The target was GTP cyclohydrolase 1 feedback regulatory protein from Ixodes.

Target sequence: MPYLLVWSQVPGAAPTYLDGSQDPALLKELGGKVNKPVFSKRTLVKVDDTPCSVLNKLEVMGYKVLAVSGDTLGTVWTVHKS

Starting minibinder sequence: DNESEEREARRYIRRIRRALRRGRLSSKAMAEFVQHTAAEIFAGEIDPKIERPLRRLALRVLAVLRSQ

Modelled complex:
């Protein structure tokens, strides 16, 4: 069951990041670039688009937003495709 | 190789902290650092010994940015 985490520092602005997925079809559909991490062992996907735009595209691809969380550093959306 | 990566990470953190303290970070550089760093913290799987000081630094830089 694929879960995808979507992150943004400013909810109304680009860029939007994704973690946990390197699916080439997803990267191509969203126009995402693999971002080499400095600290983390996980690679990030950076999309030069707003969270709303990214989430709308994910919905077309069958993902549903399950949860929203956040702290001072940003907002995380948990999305899932069954 | 984790020890080499940890040493590099700590050096990078010290460099940013020093630059911030000395006022050598532009608003753009601060914003870019916070954005990238917060994204990496969100992605997870960061060495716990690095994650806490990194988060503290990111929050400090963000606070400076917001004061401008």
């Amino acid at each position: 069951m694929p879960y995808l985490l979507v992150w943004s520092q400013v909810p109304g602005a680009a860029p939007t990041y994704l973690d946990g997925s390197q699916d080439p079809a997803l990267l191509k559909e969203l126009g995402g670039k693999v971002n080499k991490p400095v600290f983390s062992k996980r690679t990030l996907v950076k999309v030069d688009d707003t969270p709303c735009s990214v989430l709308n595209k994910l919905e077309v691809m069958g993902y549903k937003v399950l949860a929203v969380s956040g702290d001072t550093l940003g907002t995380v959306w948990t999305v899932h495709k069954s | 190789d984790n020890e080499s990566e940890e040493r590099e990470a700590r050096r990078y953190i010290r460099r940013i902290r020093r630059a911030l303290r000395r006022g050598r970070l532009s608003s753009k550089a601060m914003a870019e650092f916070v954005q990238h760093t917060a994204a990496e913290i969100f992605a997870g799987e960061i060495d716990p010994k690095i994650e806490r000081p990194l988060r503290r630094l990111a929050l400090r830089v963000l606070a400076v940015l917001r004061s401008q």

All structures and binding effects described here were computed, and none was measured.

The first variant combined Ala38Gly and Ala43Leu in the binder's second helix, where Ala38 lay against target Trp7 and Leu73, and Ala43 only grazed target Asp19, Arg42 and Leu44. Predicted binding was far stronger, and this became the running best. Gly38 kept little contact, while Leu43 settled among target Leu5, Trp7, Tyr17, Leu18 and Leu44. Filling this hydrophobic pocket probably helped, although the two replacements were not separated.

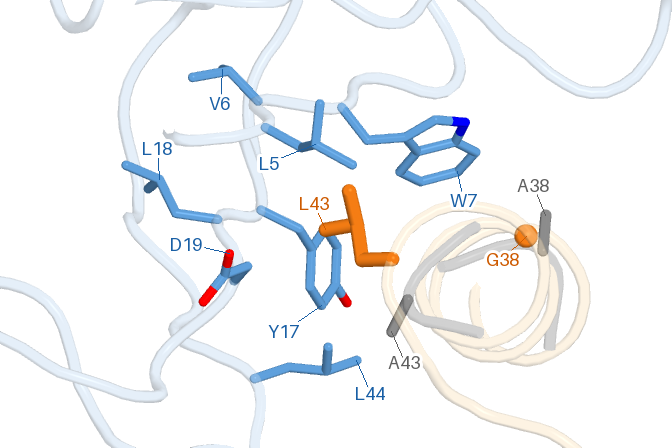
Ala43Leu and Ala38Gly, with old side chains gray, new ones orange and target residues, including Leu5, Trp7, Tyr17 and Leu44, blue. Each close-up shows one of several predicted models, with close polar atoms joined by dashes; the text follows the consensus of the predictions, so the two can differ.

Glu5Lys and Glu40Phe came next. In the first helix, Glu5 formed a salt bridge with target Lys41; in the second, Glu40 hydrogen-bonded to the backbone of target Val38, Phe39 and Ser40. The predicted effect was negative, and neither replacement was kept. Phe40 still touched that loop, but its ring could not supply the hydrogen bonds, and Lys5 lost the salt bridge. Either loss could have mattered.

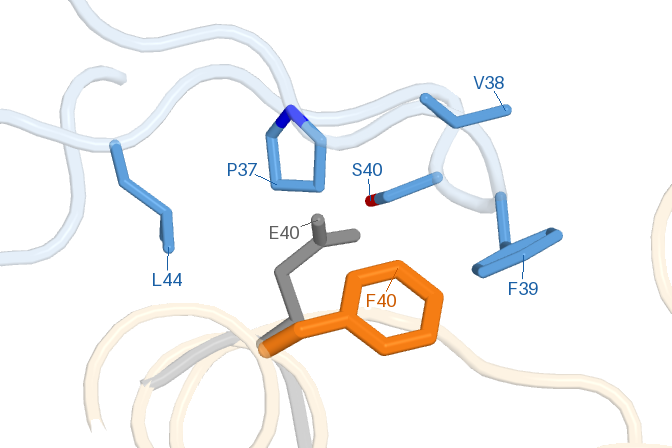
Glu40Phe beside target Pro37, Val38, Phe39 and Ser40.

Glu40Arg replaced the same loop-binding glutamate, alongside Arg55Leu in the third helix, where Arg55 paired with target Asp71. Predicted affinity was much lower than for the running best. Arg40 retained only target Pro37, and Leu55 merely brushed target Leu73. Arginine cannot accept hydrogen bonds from backbone amides as a carboxylate does, a plausible cost on top of the lost salt bridge.

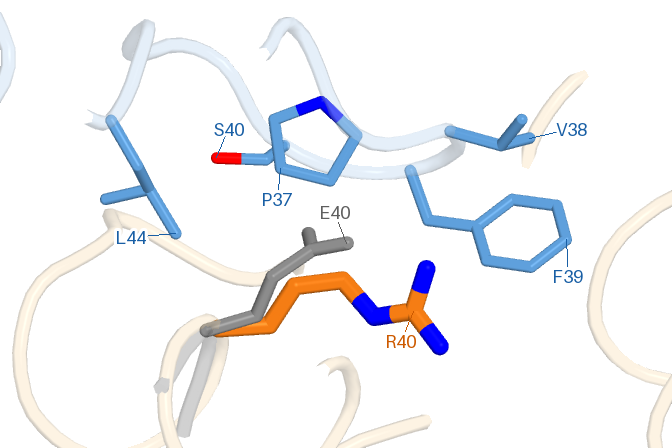
Glu40Arg with the target loop from Pro37 to Ser40.

Glu45Asp and Leu54Phe altered a binder loop residue that touched target Arg42 and bonded backbone to backbone with target Lys41, and a third-helix residue resting on target Phe39. Predicted binding was reduced, so both were dropped. The Arg42 and Phe39 contacts survived, but target Lys41 lost both the backbone bond and its salt bridge to binder Glu5. The shorter acid or the larger ring may have shifted the fit against this target loop.

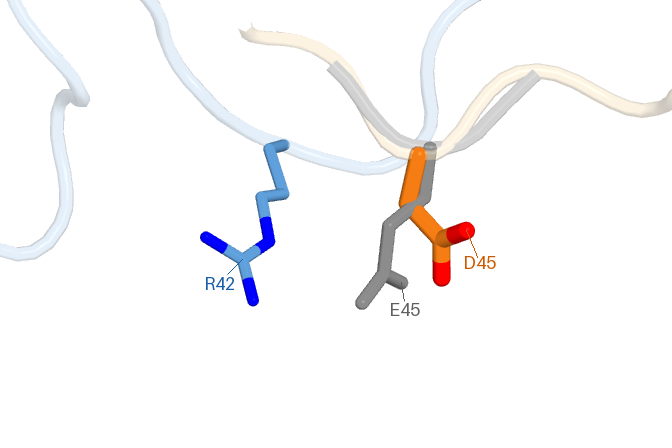
Glu45Asp next to target Arg42.

In the second helix, Gln35Tyr and Thr37Phe replaced a glutamine lying against target Gln9 and Pro15 and a threonine that scarcely reached target Phe39. Predicted binding was weaker than for the running best. Tyr35 added target Trp7, and Phe37 covered target Val38 and Phe39, but binder Tyr12 lost Val38 and binder Ile13 lost Phe39. The rings may have displaced existing packing.

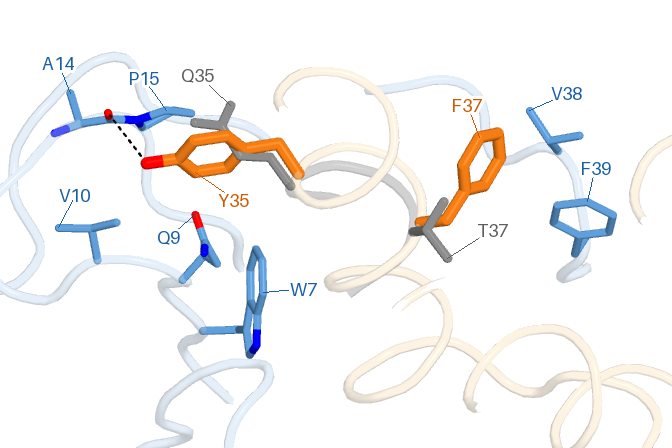
Gln35Tyr and Thr37Phe with target Trp7, Gln9, Pro15, Val38 and Phe39.

Leu54Ile alone changed the binder leucine that rested on target Phe39. Predicted binding was essentially unchanged, and the running best stood. Ile54 met the same ring, suggesting that either aliphatic shape suited this site.

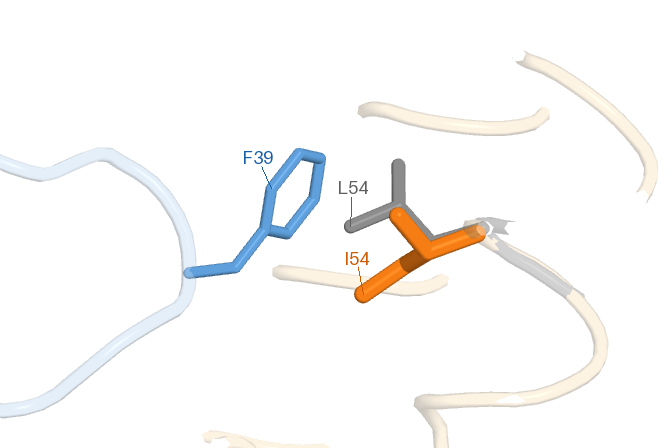
Leu54Ile beside target Phe39.

His36Gln exchanged a second-helix histidine that hydrogen-bonded to target Asn35. Predicted affinity was higher, and the replacement was carried forward. Gln36 bonded to the same partner, while binder Glu40 traded one hydrogen bond to target Ser40 for packing. The flexible amide may have fitted better, but the contacts did not clearly explain the gain.

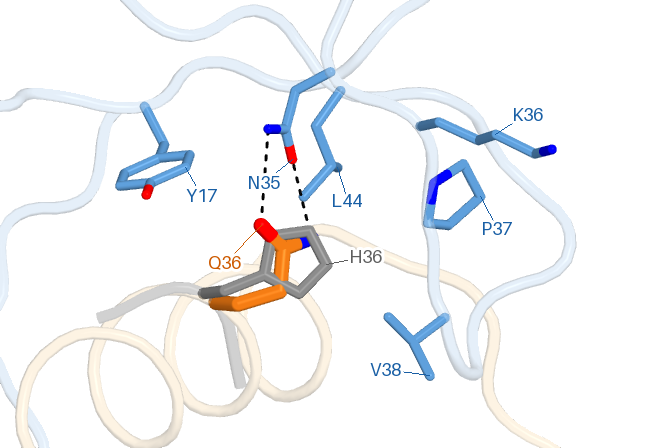
His36Gln near target Tyr17, Asn35, Lys36 and Pro37.

The next variant carried Ile46Met and Arg55Pro. Binder loop residue Ile46 sat against target Phe39 and Ser40, and Arg55 made the salt bridge to target Asp71. The pair had a negative predicted effect and was discarded. Met46 preserved both contacts, whereas Pro55 lost the charge pair. That loss, or strain from proline in a helix, was a plausible cause, though methionine could not be excluded.

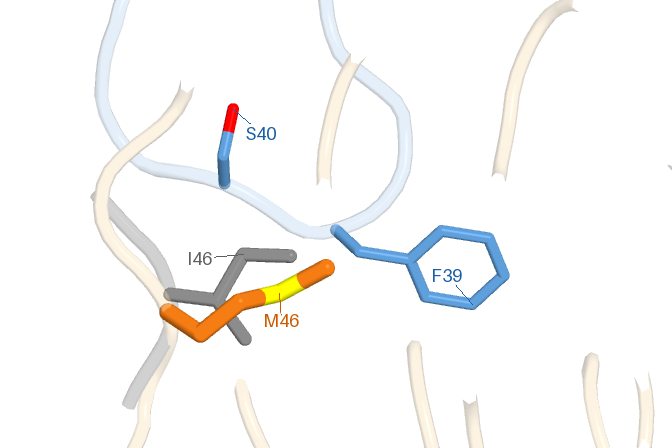
Ile46Met with target Phe39 and Ser40.

Glu45Thr was paired with Leu59Asn. Glu45 engaged target Ser40 and Lys41 through its backbone and touched Arg42, while third-helix Leu59 lay on target Thr72 and Leu73. Predicted affinity stayed about level, and neither was adopted. Thr45 made only faint contact, while Asn59 kept Leu73 and hydrogen-bonded to Thr72. Either the loop contacts were dispensable or new bonding offset their loss.

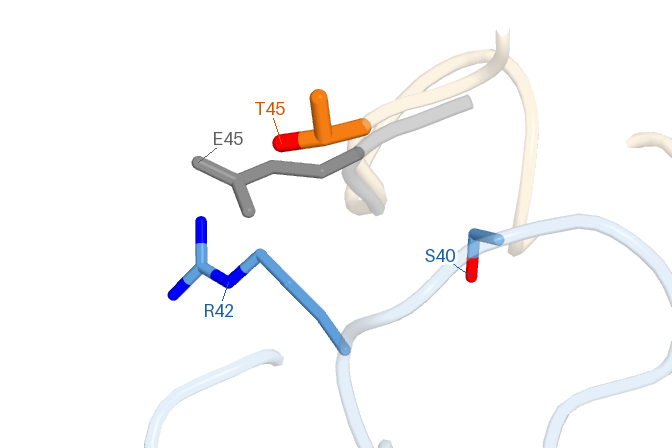
Glu45Thr near target Ser40 and Arg42.

Leu43Arg and Leu62Ala changed the leucine in the target's Leu5, Trp7 and Tyr17 pocket and a third-helix leucine touching target Thr72. Predicted binding was far weaker than for the running best. Arg43 gave up those pocket contacts and formed a salt bridge with target Asp19, close to the like charge of target Arg42. Ala62 had no lasting contact. Lost hydrophobic burial probably outweighed the new charge pair.

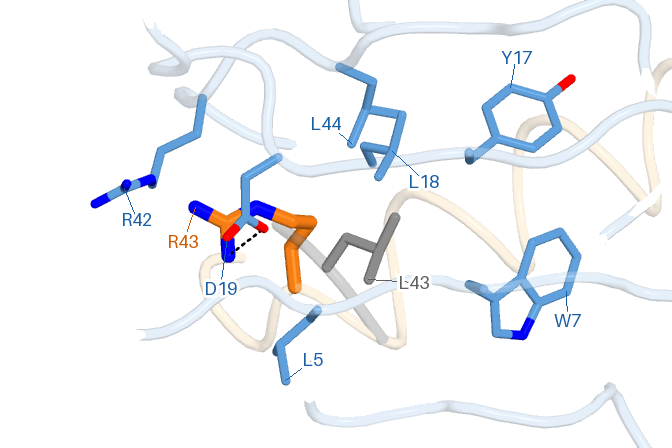
Leu43Arg among target Leu5, Trp7, Tyr17, Asp19 and Arg42.

Gln36Val and Ala39Trp followed in the second helix, where Gln36 bonded to target Asn35 and Ala39 lay against target Trp7 and Tyr17. The predicted effect was strongly negative, leaving the running best in place. Val36 exchanged its hydrogen bond for contact with target Tyr17 and Pro37. Trp39 reached target Leu5, Trp7, Asp19, Leu44 and Val76, but may have been too bulky for the helix to seat well.

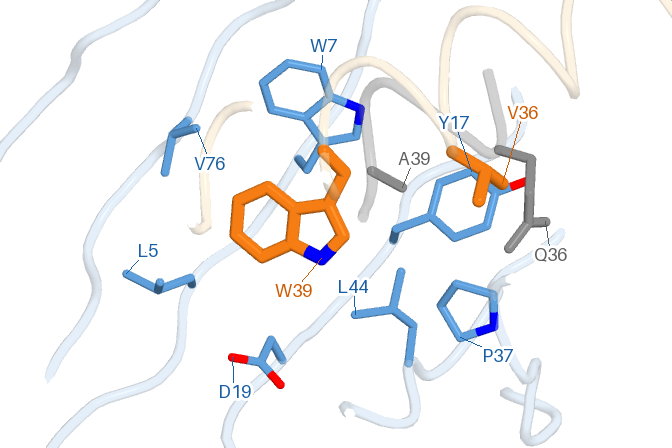
Ala39Trp and Gln36Val with target Leu5, Trp7, Tyr17, Pro37 and Val76.

Phe42Gly and Glu45Leu replaced a second-helix ring touching target Trp7, Asp71, Leu73 and Val76, and the glutamate alongside target Ser40 to Arg42. There was little change in predicted binding, and the variant was not retained. Gly42 hardly reached the target, and Leu45 kept only Arg42. The contacts did not explain why losing the ring was tolerated, though gains elsewhere, including a bond from binder Gln35 to target Gln9, may have compensated.

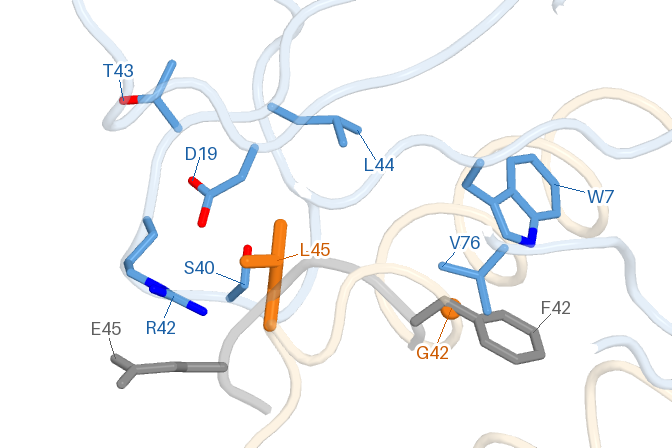
Phe42Gly and Glu45Leu with target Trp7, Ser40, Arg42 and Val76.

Tyr12Glu and Ala31Gln changed a first-helix tyrosine lying on target Val38 and Phe39 and a second-helix alanine just within reach of target Gln9. Predicted binding improved, making this the running best. Glu12 still touched Phe39, Gln31 hydrogen-bonded to Gln9, and binder Phe33 joined the packing around Phe39. The longer polar side chain at position 31 may have helped, but its share was not isolated.

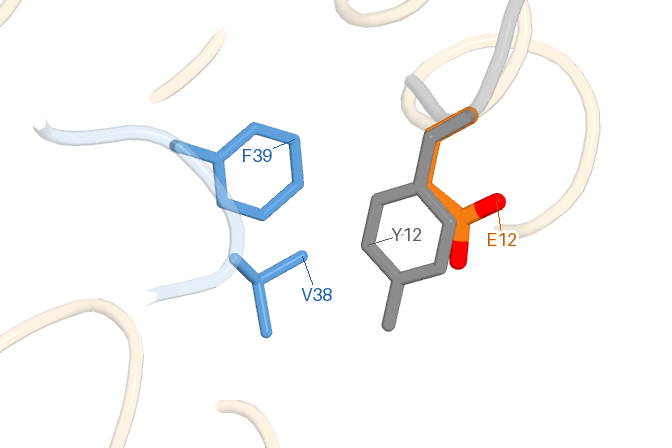
Tyr12Glu beside target Val38 and Phe39.

Gly38Trp was then combined with Glu45Leu. Gly38 only skimmed target Trp7, and Glu45 shared a backbone hydrogen bond with target Lys41. Predicted affinity was much lower, and both were rejected. Trp38 pressed against target Trp7 and Leu73, and Leu45 against target Asp19 and Arg42, while binder Gln31 lost its bond to target Gln9. Since Glu45Leu had been tolerated in another pairing, crowding by tryptophan seemed the likelier cause.

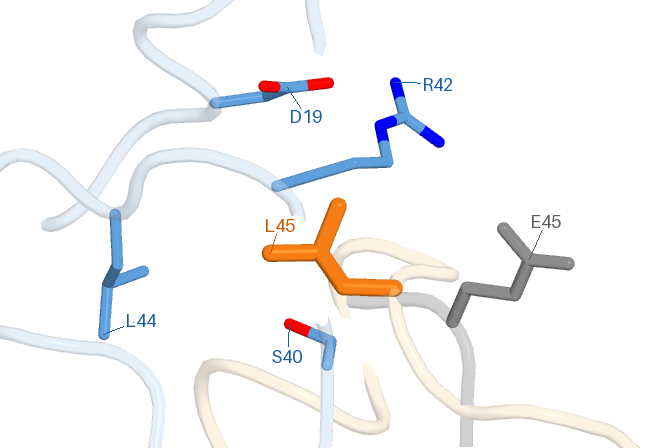
Glu45Leu near target Asp19, Ser40, Arg42 and Leu44.

Phe42Val and Leu54Ile revisited the ring spanning target Trp7, Asp71, Leu73 and Val76 and the leucine on target Phe39. Relative to the running best, predicted binding was reduced. Val42 kept only Trp7 and Val76, Ile54 stayed on Phe39, and binder Ala58 lost Leu73. The earlier neutrality of Leu54Ile pointed toward valine, but smaller size alone was no explanation, because glycine had been tolerated there in another variant.

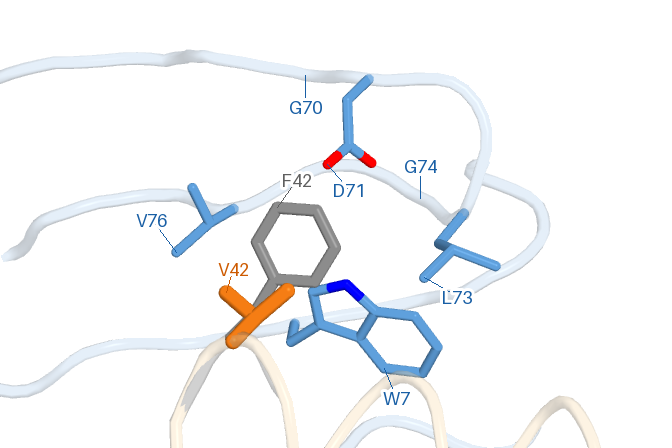
Phe42Val with target Trp7, Asp71, Leu73 and Val76.

Glu12Asp and Leu54Arg altered binder residues that both contacted target Phe39. The predicted effect was large and negative, and neither was kept. Asp12 only grazed target Val38, and binder Ile13 also lost Phe39, although Arg54 remained against it. A shorter acid and a newly introduced charge probably disrupted the largely nonpolar surroundings of this ring.

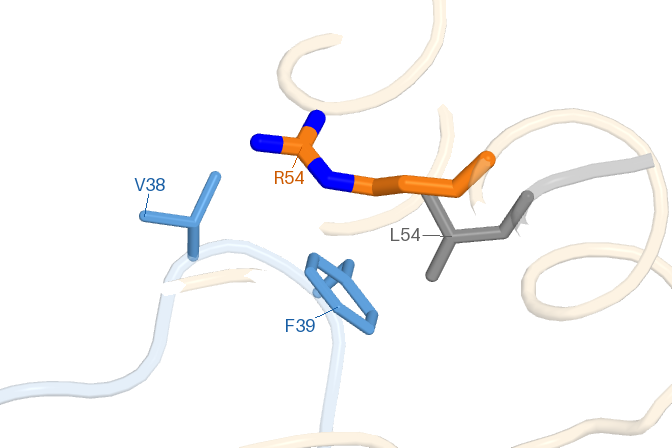
Leu54Arg beside target Val38 and Phe39.

The best design overall carried Tyr12Glu, Ala31Gln, His36Gln, Ala38Gly and Ala43Leu. Its interface was modelled with confidence, and its predicted binding was far stronger than that of the starting design.

Final sequence: DNESEEREARREIRRIRRALRRGRLSSKAMQEFVQQTGAEIFLGEIDPKIERPLRRLALRVLAVLRSQ

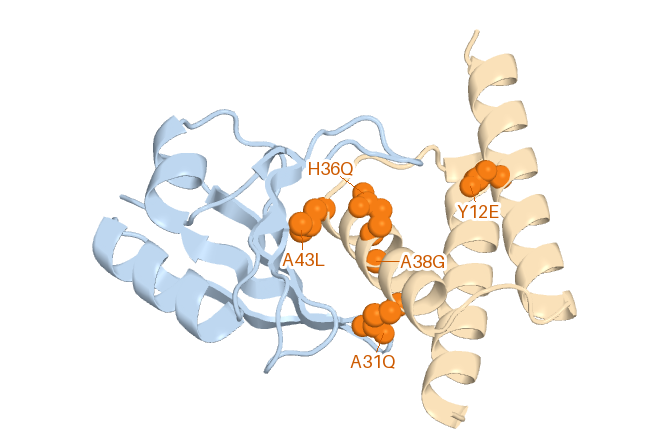
The final complex, with the target pale blue, the binder pale orange and side chains that differ from the start as orange spheres.

Overall, the predictions favored a binder whose second helix placed a leucine at position 43 in the pocket of target Leu5, Trp7, Tyr17, Leu18 and Leu44, and a glutamate at 40 against the backbone of target Val38 to Ser40. They preferred small residues at binder positions 38 and 39, facing target Trp7, and glutamines at 31 and 36 to hydrogen-bond with target Gln9 and Asn35. The favored arrangement also surrounded target Phe39 with mostly nonpolar side chains, including leucine or isoleucine at binder position 54, and paired binder Arg55 with target Asp71. Binder positions 45 and 59 appeared more permissive, and the evidence at 42 was mixed.

The binder replacements to avoid, inferred from variants that each carried two changes, were arginine at 43 or 54, tryptophan at 38 or 39, added rings at 35 and 37, and loss of the carboxylate at 40 or the salt bridge at 55. A larger side chain that touched more of the target did not reliably raise predicted affinity.